Engineer: The target is a bacterial Calx-beta domain-containing protein, possibly just one domain of it, and the site lies mostly on its strands. The binder is an 84-residue minibinder.

Target sequence: MYRKYALITGFSVGLGLGGSAVADEVADQVAAIPGAVEDVSIGGSWQEGDTTGAYRVVVTRTGNERVTARLFIQWIAYGSDGSASVRDSIEITELGDLGVDIVNLSTESDDDGLSVFVDTASDTEGAGATFELHVFSPSDYMFGPASN

Starting binder: SEEEVEPAIRGVRYLLKVFLRSIEGLSEEQIEFYKSHLKRFLGGDEELAEALDELVERVRRDLSARDREFAEFMAKFSERARRR

What does the site offer?

Analyst: The target presents acidic E108, D110, D112, E132 and D140, polar S115 and H134, and hydrophobic F117, F136 and M142. Binder helices 1 and 2 face them, and any residue numbered above 100 is the target's. All structures and outcomes here are computed, with nothing measured experimentally. Each step starts from the best design so far, and its changes carry forward only if it comes out ahead.

Engineer: What happens with L15M?

Analyst: It scores far below the start. In helix 1, L15 rests against the target's F136 and M142, while the variant has no reliable predicted pose. Methionine is also hydrophobic, so leucine's branched shape may be what fits.

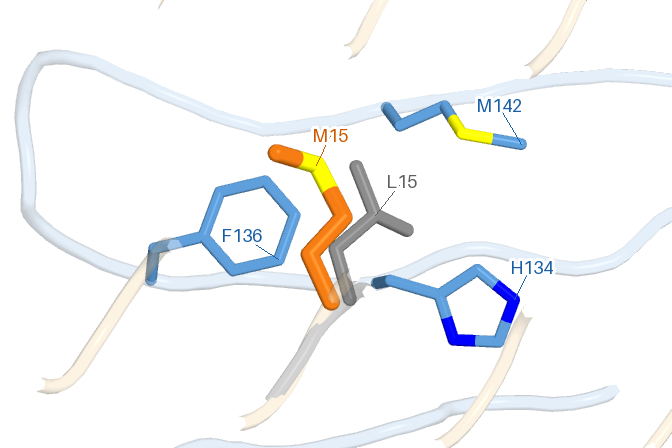
L15M overlaid on the earlier pose, with the old side chain gray, the new one orange, and target H134, F136 and M142 blue. In every panel, a dashed line is a polar contact in that particular model; the discussion ignores those that don't recur across predictions.

Engineer: And R21V?

Analyst: That comes out behind in the prediction. R21 in helix 1 forms a salt bridge with the target's E108. Valine cannot pair with an acid, a likely cost, though the variant's placement is uncertain.

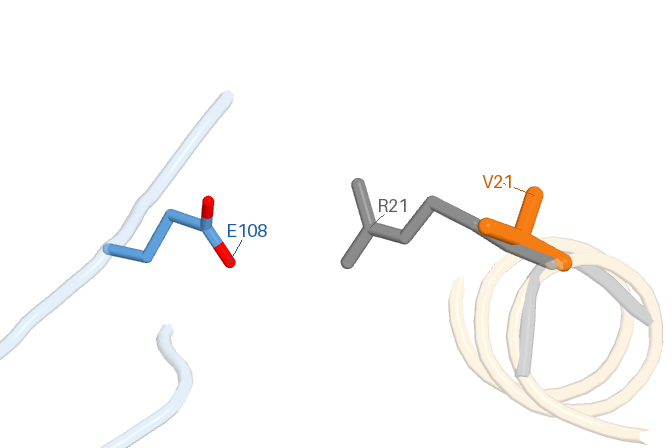
R21V overlaid on the earlier pose beside target E108.

Engineer: What about L15Q with G25T?

Analyst: The pair falls far behind, without a dependable pose. Glutamine puts a polar amide where leucine meets the hydrophobic patch, and threonine enlarges a helix 1 glycine that just grazes target S147 and N148. Either could contribute.

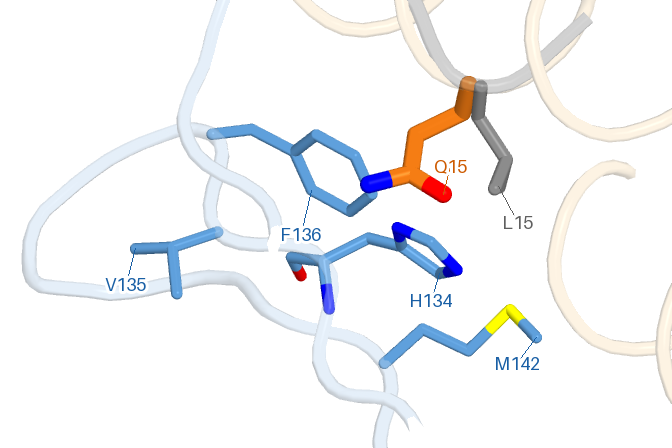
L15Q overlaid on the earlier pose near target H134, V135, F136 and M142.

Engineer: How does F41M fare?

Analyst: It scores far above the start and carries forward. In helix 2, F41 lies against target F136 and D140, whereas methionine touches only F136. A flexible, uncharged chain may fit beside that acid better than a rigid ring. The gain comes despite binder Q30 losing its hydrogen bond to the P145 backbone.

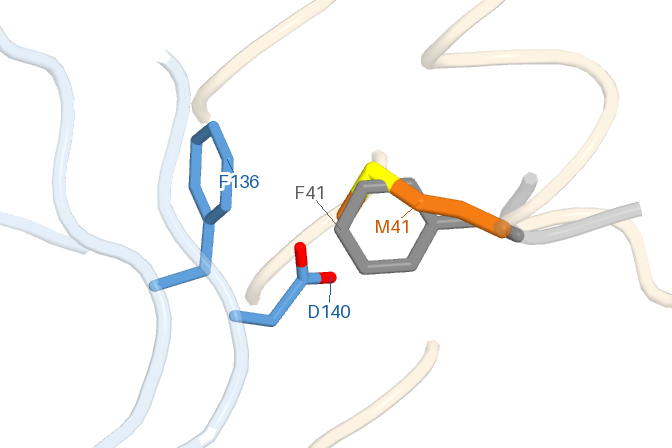
F41M with target F136 and D140.

Engineer: What do Q30M and Y34N do together?

Analyst: They land far below the best design so far, with no trustworthy pose. Both sit in helix 2. Q30 only brushes target P145, A146 and S147, but Y34 hydrogen-bonds to E132 and H134 and leans on M142. Asparagine is probably too short to do the same, though this step cannot separate the changes.

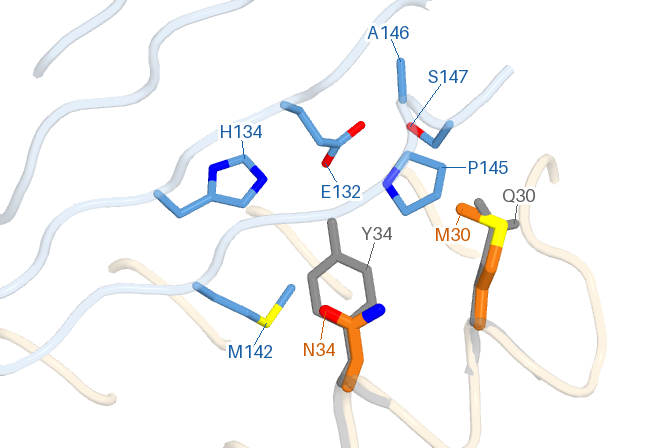
Y34N and Q30M overlaid on the earlier pose near target E132, H134, M142 and P145 to S147.

Engineer: And F33M with L42A?

Analyst: They come out ahead, and both helix 2 changes stay. M33 keeps phenylalanine's contact with target M142 and also reaches G144, while binder Q30 regains its bond to the P145 backbone. Position 42 has no lasting target contact before or after. Methionine may follow the strand surface better, but the credit belongs to the pair.

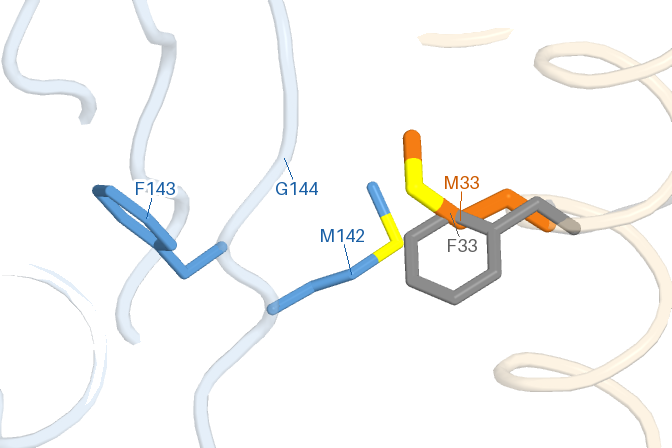
F33M with target M142, F143 and G144.

Engineer: What does Y14H give?

Analyst: A design far behind in the prediction. Y14 in helix 1 nestles among target D110, D112, G113, L114 and F136, hydrogen-bonding to both the side chain and backbone of S115. Histidine keeps most of the packing and bonds to D110 and the S115 side chain, while binder Q30 gains a bond to the A146 backbone. The S115 backbone bond disappears, however, suggesting that tyrosine's reach matters.

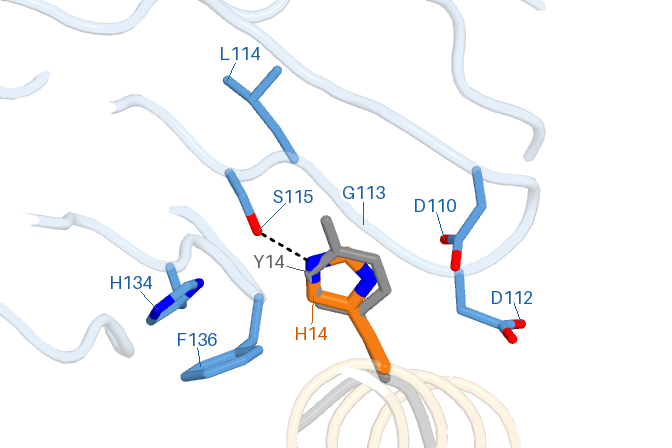
Y14H among target D110, D112, G113, L114, S115, H134 and F136.

Engineer: How about H37R?

Analyst: It scores far below the best design so far. H37 in helix 2 touches target F136 and M142 and hydrogen-bonds to D140. Arginine keeps M142, forms a salt bridge with D140 and bonds to the Y141 backbone, but leaves F136. The compact ring's fit is apparently worth more than the charge pairing.

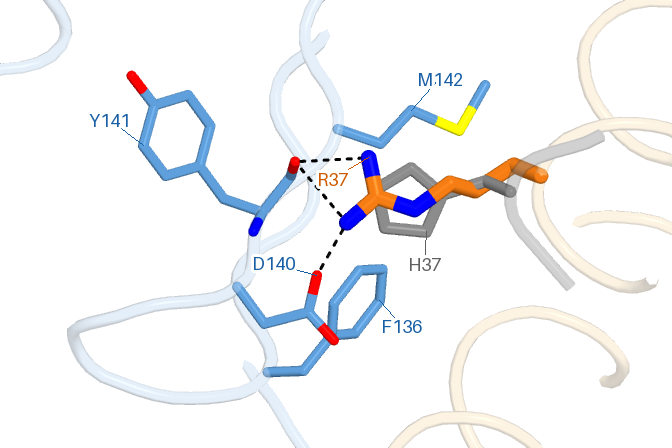
H37R with target F136, D140, Y141 and M142.

Engineer: What happens with Y34F?

Analyst: It comes out far behind and cannot be placed reliably. Only the hydroxyl is removed, which points to tyrosine's hydrogen bonds with target E132 and H134 as important.

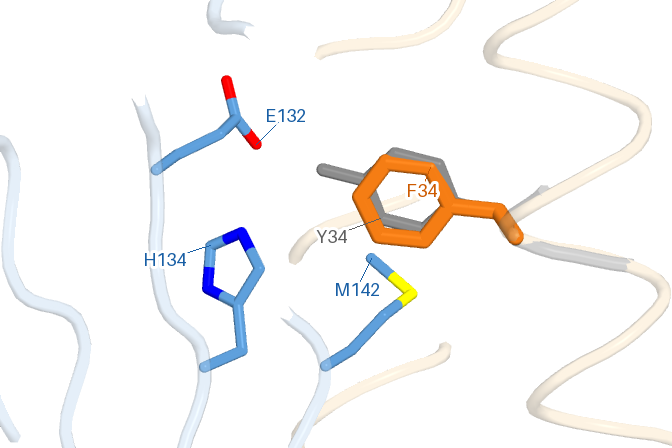
Y34F overlaid on the earlier pose near target E132, H134 and M142.

Engineer: And Y34L?

Analyst: That also scores far below, with its pose unresolved. Leucine could in principle meet target M142, but it offers E132 and H134 no hydrogen bonds. Hydrophobic bulk alone seems insufficient here.

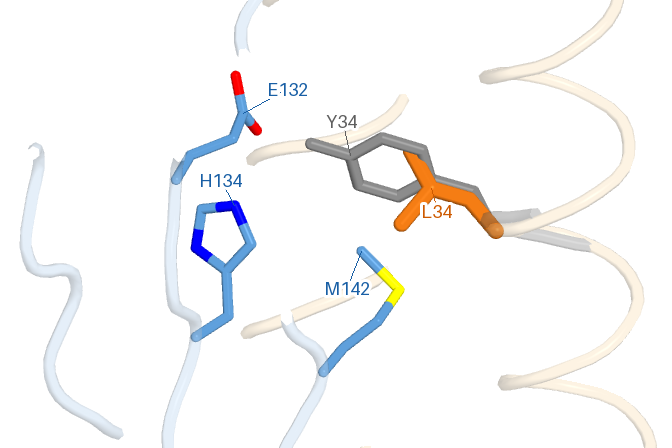
Y34L overlaid on the earlier pose near target E132, H134 and M142.

Engineer: What about R21W with M33F?

Analyst: The combination comes out behind. Tryptophan gives up the salt bridge to target E108 and finds no stable replacement. The restored phenylalanine lies against M142 and F143 instead of M142 and G144. Either difference could account for the drop.

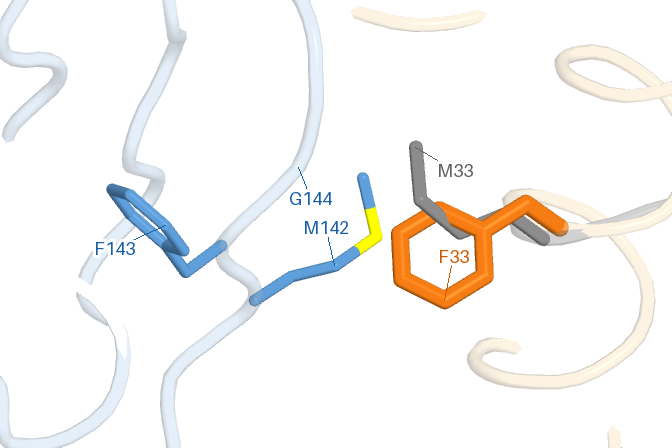
M33F with target M142, F143 and G144.

Engineer: How does Y14S do?

Analyst: It falls far behind, and the prediction settles on no clear pose. Serine has a hydroxyl, but without the ring it presumably can neither fill the space between target D110 and F136 nor reach S115.

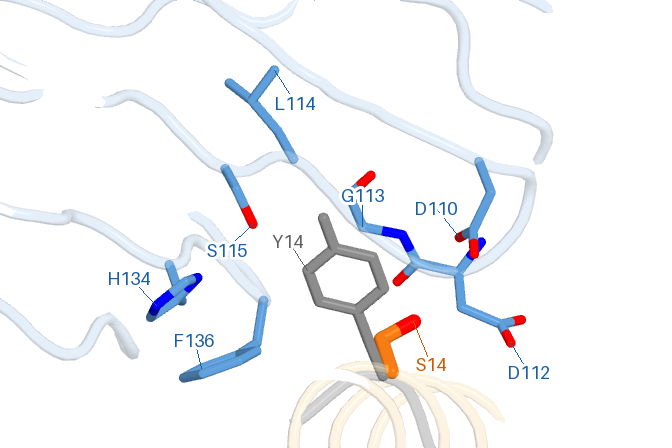
Y14S overlaid on the earlier pose among target D110, D112, G113, L114, S115, H134 and F136.

Engineer: And R13E with G25A?

Analyst: Together they score far below, leaving the pose uncertain. R13 in helix 1 lies against target D112 and forms a salt bridge with it, so glutamate would probably be repelled. G25 only skims S147, but a cost from alanine cannot be excluded.

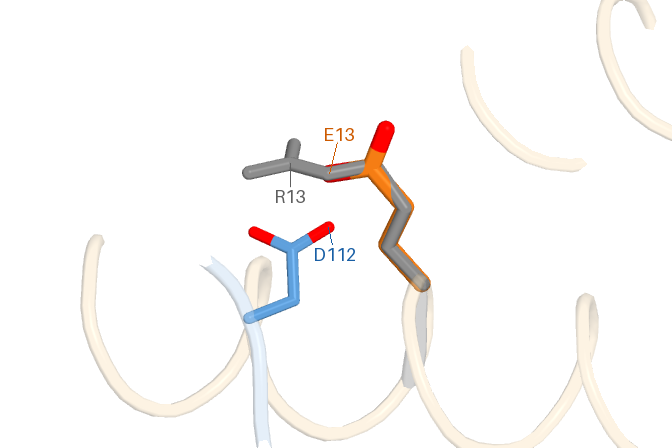
R13E overlaid on the earlier pose beside target D112.

Engineer: What does E32R do?

Analyst: It comes out far behind. Neither residue at this helix 2 position makes sustained contact with the target. Binder R21 loses its salt bridge to E108, but the contacts don't explain how that follows or why the drop is so large.

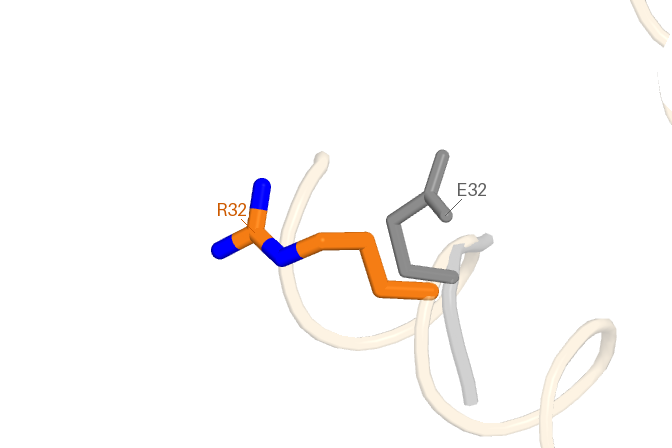
E32R, with no target residue close enough to draw.

Engineer: How about R13A with R21E?

Analyst: That pair scores far below the best design so far and has no reliable placement. Alanine removes the charge paired with target D112, and glutamate sets an acid near E108. Both plausibly hurt against this negative surface, in unknown proportions.

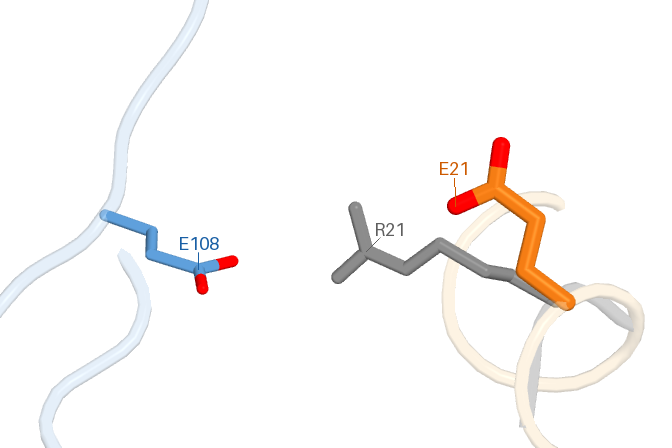
R21E overlaid on the earlier pose beside target E108.

Engineer: And M41R?

Analyst: The prediction puts it far behind. Arginine still touches target F136 and adds a salt bridge to D140. Meanwhile binder H37 loses its contacts with both, and M33 loses G144. Arginine may be competing with H37 for the same partners.

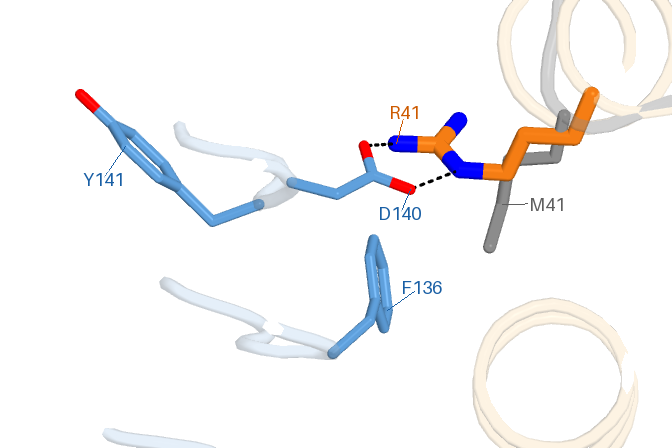
M41R with target F136, D140 and Y141.

Engineer: What happens with S22R?

Analyst: It scores above the best design so far and is kept. S22 in helix 1 has no consistent target contact, whereas arginine lies against F117 and forms a salt bridge with E132. Binder Y34 also gains packing against E132. The long chain and charged tip appear well matched to an aromatic ring beside an acid.

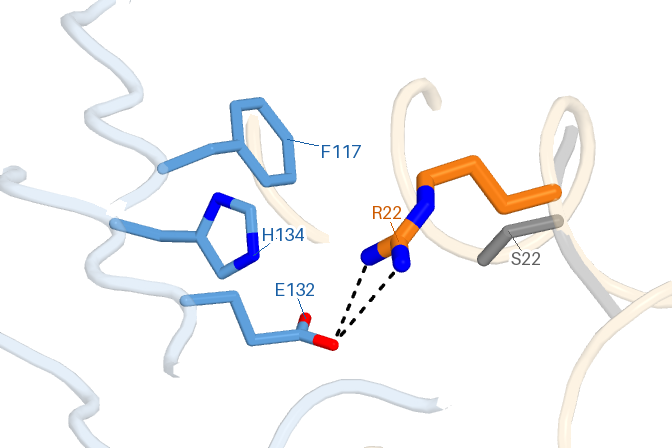
S22R with target F117, E132 and H134.

Engineer: And R22K with Y34N?

Analyst: They come out behind. Lysine keeps the salt bridge to target E132 and hydrogen-bonds to H134, but leaves F117. Asparagine loses tyrosine's hydrogen bonds and scarcely reaches M142. Binder V18 gains contact with H134, while Q30 loses its bonds to P145 and S147, and M33 loses M142. Lysine may partly cover for the missing tyrosine, but neither change is isolated.

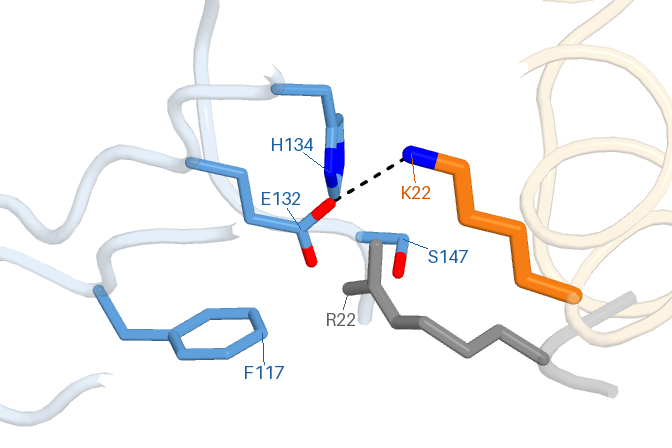
R22K with target F117, E132, H134 and S147.

Engineer: Which design is best overall?

Analyst: The one carrying S22R, F33M, F41M and L42A. It scores far above the start, and its interface is predicted with confidence.

Final binder: SEEEVEPAIRGVRYLLKVFLRRIEGLSEEQIEMYKSHLKRMAGGDEELAEALDELVERVRRDLSARDREFAEFMAKFSERARRR

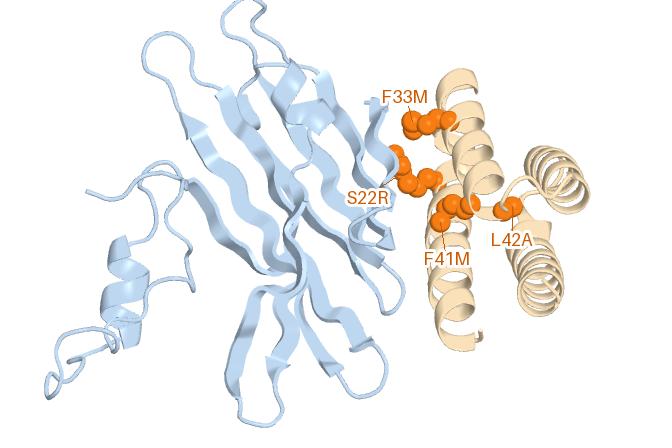
The final complex, with the target pale blue, the binder pale orange and the side chains changed from the start as orange spheres.

Engineer: So what does this target want from a binder?

Analyst: The predictions favor tyrosines at binder positions 14 and 34, combining ring packing with hydrogen bonds to target S115 and to E132 and H134, respectively. Along helix 1 they favor positive charges facing the target's acids: R13, K17 and R21 meet D112, D110 and E108, while R22 reaches both E132 and F117. Over target F136 and M142, they prefer leucine at 15, histidine at 37 and methionine at 41, with M33 supported only alongside A42.

They disfavor shortening either tyrosine, removing the hydroxyl at 34, and neutralizing or reversing the charges facing those acids. They also argue against methionine at 15 and arginine at 32, 37 or 41. At 37 and 41, a new salt bridge to target D140 appears not to repay the packing it displaces.